User: The binder here covers a surface of strands and surrounding loops on a NUDIX hydrolase from Micromonosporaceae.

The target sequence is MGCMIDSLRLIKSVPEASWLPSGSTAEVWVGADIEVPEPAVIVRLLVQRKTGAGRELFCIRTPKGFDIPTVFLGGEDGWRPASKGVAELTSQYLVGGASTQCVGFVRNVVPVPDETYRLPAPFAHVPVFAPRDSTVVPPEGAGTWIGAPDAPSFLAERHWWPIACEVLGWSQR

The starting design, a 66-residue minibinder, is MIEVDMTPKELIKLLVFNKSLLKYLENTAKEAQASGEDRKGIIELDLTDEQYEKFMEVLKEYRKSQ

Modelled complex:
């Protein structure tokens, strides 16, 4: 059994984040098989593979460019459970009902929401899940595999990017 | 699918300005905000052509009011 305290780390903190209300902080946390934070507003799926050239990240093409698979949890009657979003991601992208673990999350800490803030307060989370079996991959043609040489130019501005770097062992350039 | 280049905060301010669009776009704004990338960038609007024309009309009014 690994050390549970050592498995959860704050790896980035942005006090007075300009995209959040005044007095707010954006945080990025990583760990191994961590407890899913609540409330959650989006869940994301981080799938990697190992090749002879190194590790690659599974991405999909969106209008904003490449991203990892994502499910929004908002609905007419509030926020759906994170487990429902994860089930949608695993059903769409993982073969054989693969189980997942939470490997990190982005947390917005918003003590004083304002009229421009529409997410839960004081906390809103974006947990990131990975298959427990690192050899599990999506079906052929489900998306695009991006390796370390190209990934920063496509993905480094994503708020989840530091989590992917930790999990895949990529240096943040 | 209609794409606009605005920040999530800008979209939300527009919806506060004219609430007639709120029930169509509230979740779009929440989803954009949840991604955590509040800079100008493409936001997809799931609107009919008629709803988009209304959106652009409201946007014009909002910008004049600023």
């Amino acid at each position: 059994m690994g050390c549970m305290i050592d498995s959860l780390r704050l790896i980035k903190s942005v006090p007075e984040a300009s995209w959040l209300p005044s007095g707010s902080t954006a945080e990025v946390w990583v760990g191994a098989d961590i407890e899913v934070p609540e409330p959650a507003v989006i869940v994301r799926l981080l799938v990697q593979r190992k090749t002879g050239a190194g590790r690659e990240l599974f991405c999909i093409r969106t209008p904003k460019g490449f991203d990892i698979p994502t499910v929004f949890l908002g609905g007419e009657d509030g926020w759906r459970p994170a487990s429902k979003g994860v089930a949608e991601l695993t059903s769409q992208y993982l073969v054989g009902g693969a189980s997942t673990q939470c490997v990190g999350f982005v947390r917005n800490v918003v003590p004083v929401p304002d009229e421009t803030y529409r997410l839960p307060a004081p906390f809103a989370h974006v947990p990131v899940f990975a298959p427990r079996d690192s050899t599990v991959v999506p079906p052929e043609g489900a998306g695009t595999w991006i390796g370390a040489p190209d990934a920063p130019s496509f993905l480094a501005e994503r708020h989840w990017w530091p989590i992917a770097c930790e999990v895949l062992g990529w240096s943040q350039r | 699918m209609i794409e606009v280049d605005m920040t999530p905060k800008e979209l939300i301010k527009l919806l506060v300005f004219n609430k007639s669009l709120l029930k169509y776009l509230e979740n779009t704004a929440k989803e954009a905000q949840a991604s955590g990338e509040d800079r100008k960038g493409i936001i997809e609007l799931d609107l009919t052509d008629e709803q988009y024309e209304k959106f652009m009309e409201v946007l014009k009014e909002y910008r004049k009011s600023q």

How do they meet?

Reply: The binder's second helix lies across the target's Val41, Ile42, Phe72 and the loop from Thr116 to Leu119. Its first helix also touches that loop, and the binder loop after the second helix reaches the target's Trp19, Pro63, Glu157 and Arg158. All structures and outcomes here are computed, so each verdict reflects a modelled interface and no laboratory measurement. Each step is compared with the parent sequence, the best design so far.

User: What does the substitution R39N do?

Reply: It is predicted to be tolerated. In the binder's loop, Arg39 forms a salt bridge with the target's Glu157, and asparagine replaces that with a hydrogen bond. A neutral polar partner seems to suffice, and the parent sequence stays.

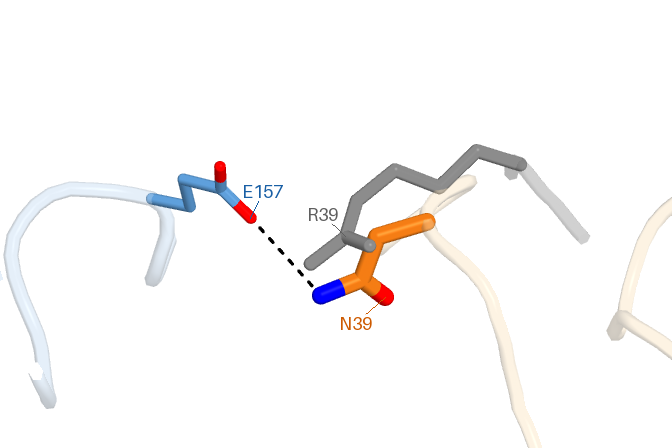
R39N beside the target's Glu157, with the old side chain gray, the new one orange and target residues blue. The close-ups each come from a single predicted structure, whose polar contacts are dashed; the text counts only contacts that most of the models share.

User: And E31K?

Reply: This is predicted to be severely damaging. Glu31, in the binder's second helix, rests against the target's Phe72, and with lysine there is no reliable placement of the binder. The charge reversal may be responsible, though that contact alone doesn't explain it.

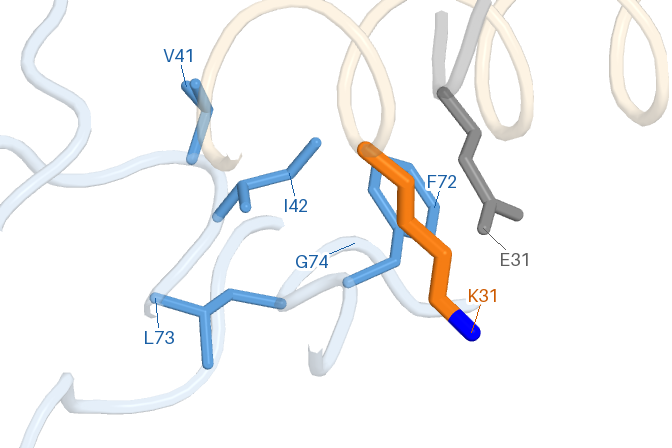
E31K laid onto the parent's pose, near the target's Val41, Ile42 and Phe72.

User: What about A34Q with E37K?

Reply: The pair is predicted to be very damaging. The binder's Ala34, in the second helix, nestles against the target's Val41, Ile42 and Leu119, while its loop residue Glu37 pairs with the target's Arg158. The variant has no dependable pose. Crowding a hydrophobic patch or reversing a paired charge could each account for that.

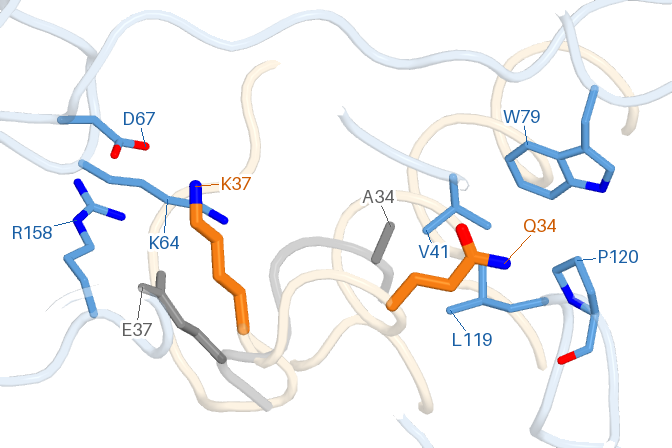
A34Q and E37K laid onto the parent's pose, near the target's Val41, Leu119 and Arg158.

User: How do D38N and I42S fare?

Reply: Together they are predicted to be tolerated, without displacing the parent sequence. Both lie in the binder's loop. Asn38 leans on the target's Trp19 as aspartate does, and the binder's residue 42 only grazes the target's Lys64 either way, so little changes.

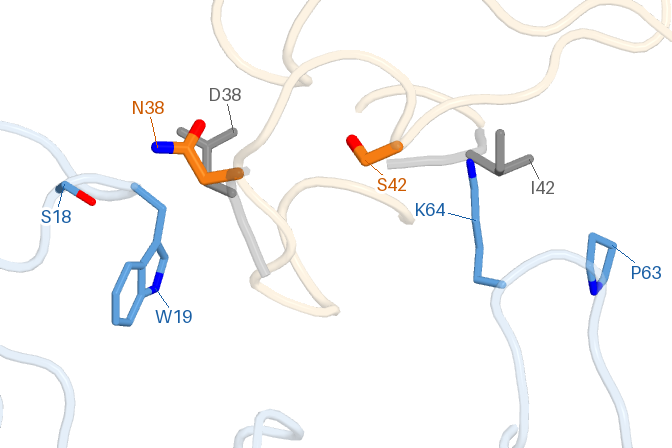
D38N and I42S with the target's Ser18, Trp19, Pro63 and Lys64.

User: What happens with Q33S and R39H?

Reply: This step is predicted to be heavily damaging. The binder's Gln33, in the second helix, hydrogen bonds to the backbone of the target's Thr116 and Arg118 and lies against Tyr117 and Leu119. Serine is probably too short for that, but histidine also replaces Glu157's salt-bridge partner. With no trustworthy pose, the blame can't be divided.

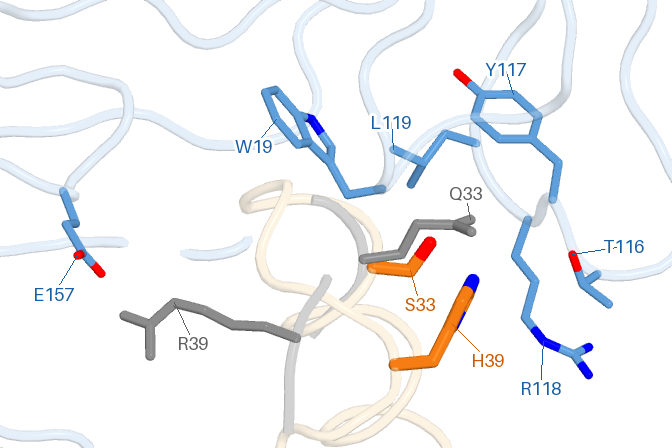
Q33S and R39H with the target's Thr116 to Leu119 and Glu157.

User: And Q33Y?

Reply: Tyrosine is predicted to be damaging. It still touches the target's Tyr117 and Leu119, but hydrogen bonds to the backbone of Trp19 instead of Thr116 and Arg118. The binder's Ala34 also loses the target's Val41. Glutamine's amide, both donor and acceptor, appears better matched to that loop.

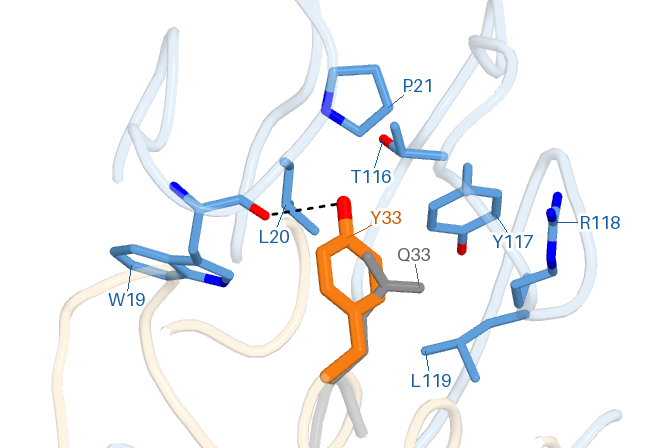
Q33Y with the target's Trp19 and Thr116 to Leu119.

User: What about K9L with I42P?

Reply: They are predicted to be strongly damaging, and the binder's position becomes uncertain. Its Lys9, in the first helix, hydrogen bonds to the backbone of the target's Ser18, which a leucine side chain cannot do. Proline might also distort the binder's loop, so the cause stays open.

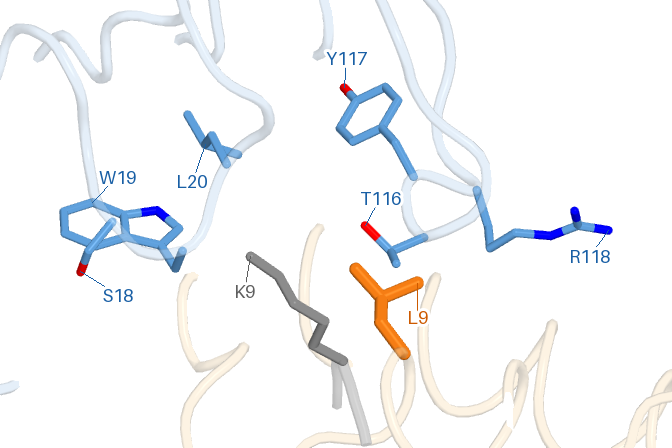
K9L laid onto the parent's pose, near the target's Ser18, Trp19 and Leu20.

User: What does A34I do?

Reply: It is predicted to be damaging. Isoleucine keeps alanine's partners and adds the target's Phe72 and a backbone hydrogen bond to Asn108, but the binder shifts. It gains contacts with the target's His159 while losing Trp19 and Pro63. The extra bulk probably pushes it out of a better fit.

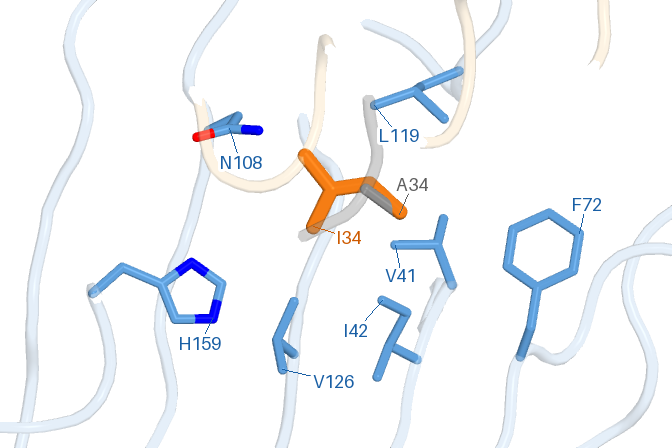
A34I with the target's Val41, Ile42, Phe72, Asn108 and Leu119.

User: And I12V with K30F?

Reply: The combination is predicted to be severely damaging, leaving no convincing pose. The binder's Ile12, in the first helix, touches the target's Thr116 and Arg118. Its Lys30, in the second, stretches along the target's Phe72, Trp79 and Arg118. A rigid ring may fit there less well than a flexible chain, though neither substitution is isolated.

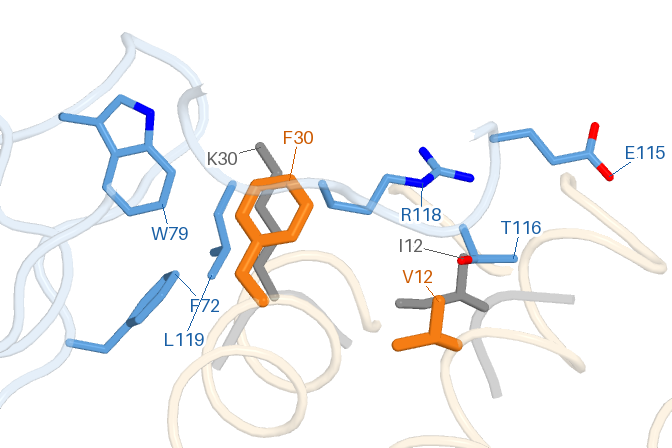
K30F and I12V with the target's Phe72, Trp79, Thr116 and Arg118.

User: How does Q33P fare?

Reply: Proline is predicted to be very damaging, and the binder can't be placed with confidence. It removes the amide that bonds to the target's Thr116 and Arg118, and probably disrupts the second helix too.

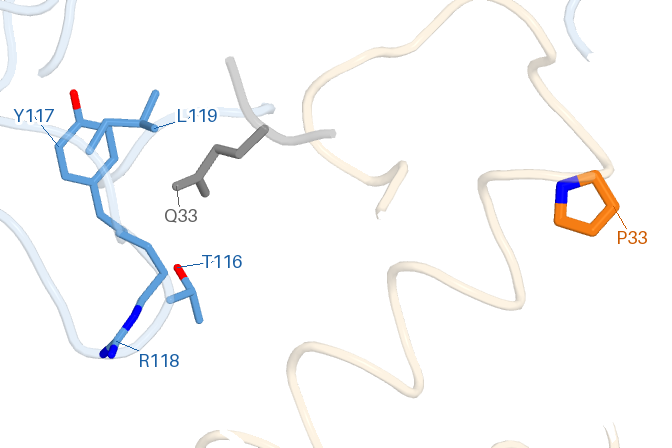
Q33P laid onto the parent's pose, near the target's Thr116 to Leu119.

User: What about I12A?

Reply: This substitution is predicted to be advantageous. Alanine still touches the target's Thr116, and a backbone hydrogen bond to Arg118 replaces isoleucine's packing against that residue. The binder's Leu15 now meets Arg118 too. The smaller side chain may let the first helix settle against this loop. I12A joins the parent sequence.

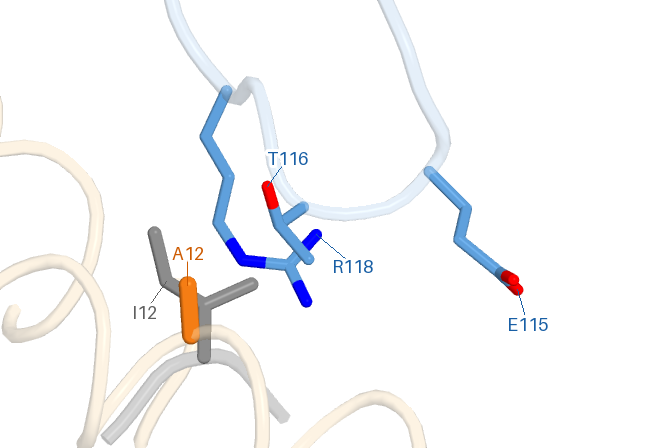
I12A with the target's Glu115, Thr116 and Arg118.

User: And L15W with D38I?

Reply: That pair is predicted to be damaging. The binder's residues 15 and 38 keep their respective partners, the target's Arg118 and Trp19. However, the binder's Ala12 loses its hydrogen bond, and its Lys19 comes close to the like-charged Arg118. Either change might contribute to the setback.

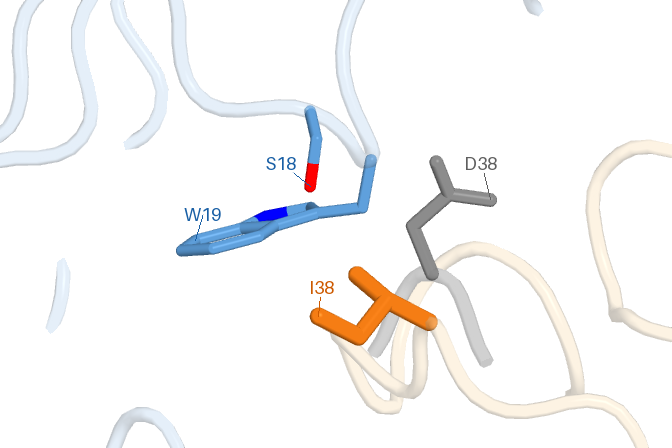
D38I with the target's Ser18 and Trp19.

User: What happens with A29V and S35E?

Reply: Together they are predicted to be advantageous, and both enter the parent sequence. In the second helix, residue 29 only brushes the target's Arg118 before and after. Ser35 makes little contact, whereas Glu35 lies against the target's Ile42 and forms a salt bridge with Lys64. The binder's own Ile42 now meets Lys64, and its Gln33 packs against Arg118, although its Ala12 and Leu15 lose their Arg118 contacts and its Glu37 loses Arg158. The new bridge is a plausible explanation, but valine's share is unknown.

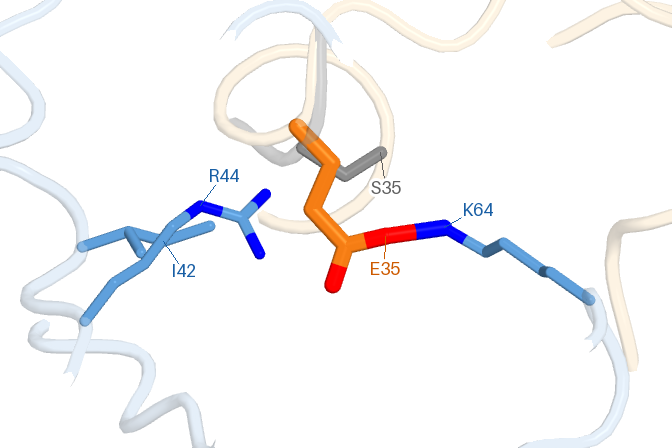
S35E with the target's Ile42, Arg44 and Lys64.

User: What about A12K with E31K?

Reply: This step is predicted to be heavily damaging, with no reliable pose. Lysines replace the binder residues touching the target's Thr116 and Phe72. E31K is already very costly alone in an earlier parent sequence, so this says little about A12K.

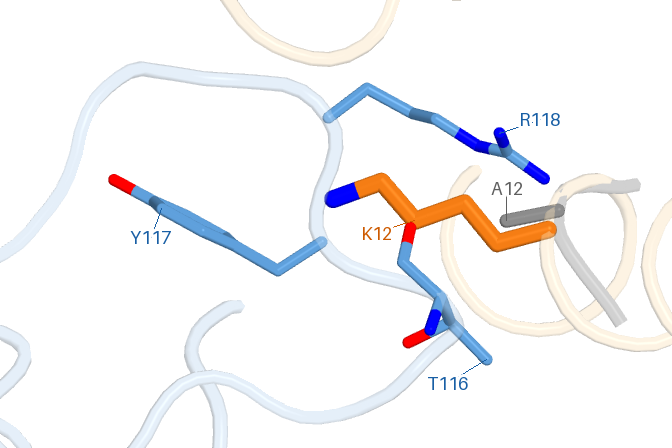
A12K laid onto the parent's pose, near the target's Thr116, Tyr117 and Arg118.

User: And A34D?

Reply: Aspartate is predicted to be severely damaging, and no credible pose remains. It would put a charge against the target's hydrophobic Val41, Ile42 and Leu119. Taken with the glutamine and isoleucine variants, this suggests a site suited to something small and nonpolar.

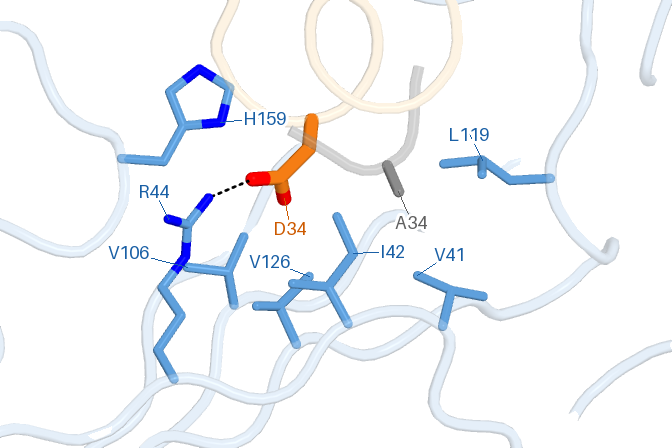
A34D with the target's Val41, Ile42 and Leu119.

User: How do K9R and D38N fare?

Reply: They are predicted to be tolerated, so the parent sequence stands. The binder's Arg9 trades lysine's bond to the target's Ser18 for a salt bridge with Asp114 and a hydrogen bond to Thr116. Its Asn38 keeps aspartate's current contacts with Ser18 and Trp19. The exchange appears roughly even.

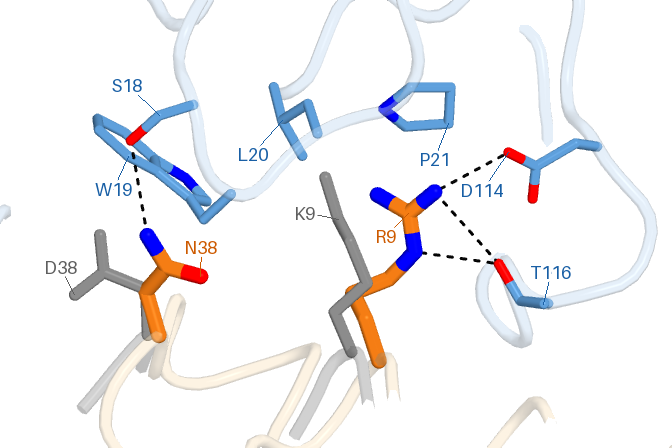
K9R and D38N with the target's Ser18, Trp19, Asp114 and Thr116.

User: What about E26W with E31L?

Reply: The two are predicted to be damaging. In the second helix, Glu26 forms a salt bridge with the target's Arg118, while tryptophan only packs there. Leu31 keeps contact with the target's Phe72. The binder's Gln33 loses its packing against Arg118, and its Glu35 nears the target's like-charged Asp67. The lost bridge may matter, but leucine could contribute.

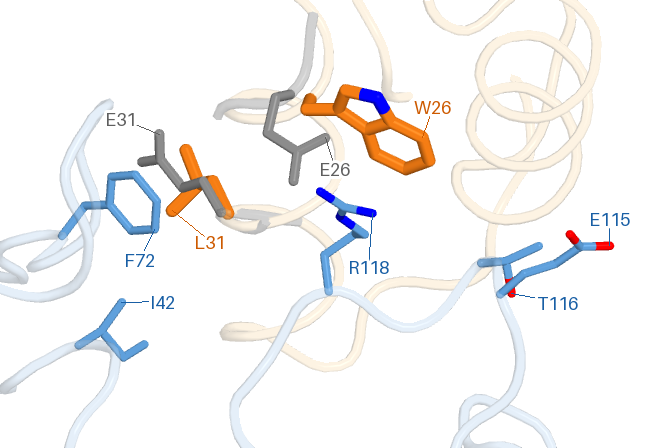
E26W and E31L with the target's Phe72 and Arg118.

User: And V16L with I42V?

Reply: These are predicted to be tolerated and aren't carried forward. Leu16, in the first helix, touches the target's Glu115 and Thr116 as valine does, and the binder's Val42 still meets Lys64. Its Glu37 gains a bridge to Lys64 while its Lys9 loses Ser18. Both positions seem to accept modest size changes.

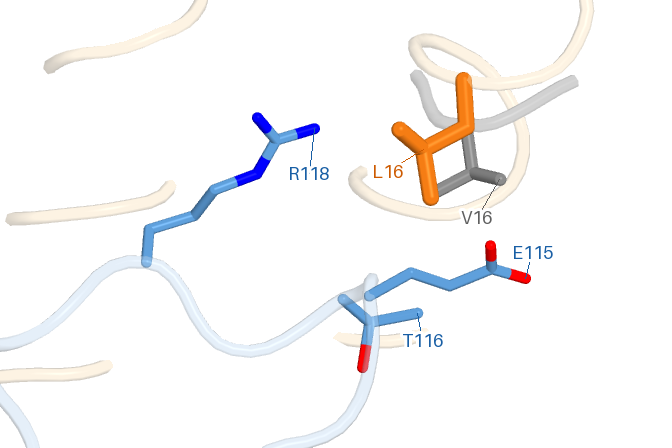
V16L with the target's Glu115, Thr116 and Arg118.

User: What does E26D do?

Reply: It is predicted to be tolerated, leaving the parent sequence unchanged. The shorter acid keeps the salt bridge with the target's Arg118, although the binder's Lys9 loses Ser18 and its Val16 loses Thr116. Charge seems to matter more than length here.

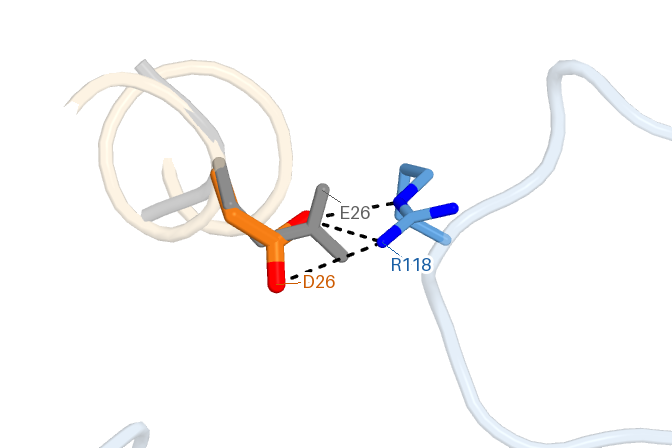
E26D with the target's Arg118.

User: Which design comes out best overall?

Reply: The one carrying I12A, A29V and S35E, which is predicted to be far better than the start, with a confidently modelled interface.

Its sequence is MIEVDMTPKELAKLLVFNKSLLKYLENTVKEAQAEGEDRKGIIELDLTDEQYEKFMEVLKEYRKSQ

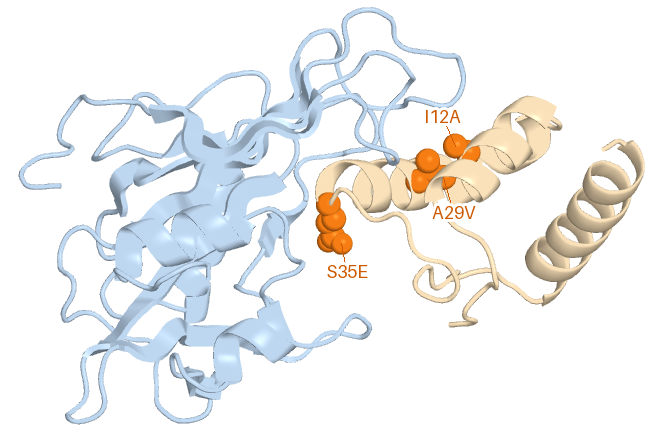
The final complex, with the target pale blue, the binder pale orange and side chains that differ from the start as orange spheres.

User: So what does this target want from a binder?

Reply: The predictions favor an interface carried by the second helix. Gln33 bonds to the backbone of the target's Thr116 and Arg118, and a small, nonpolar Ala34 fits against the target's Val41, Ile42 and Leu119. Binder position 26 suits an acid facing Arg118, while Lys30 and Glu31 cover the target's Phe72. Glu35, adopted together with Val29, pairs with the target's Lys64.

In the first helix, alanine is favored over isoleucine at 12, and lysine or arginine serves at 9. The binder's loop is more forgiving, accepting asparagine at 38 or 39 and serine or valine at 42. The predictions argue against lysine at 31, tyrosine or proline at 33, and bulk or charge at 34, even when a larger side chain adds contacts.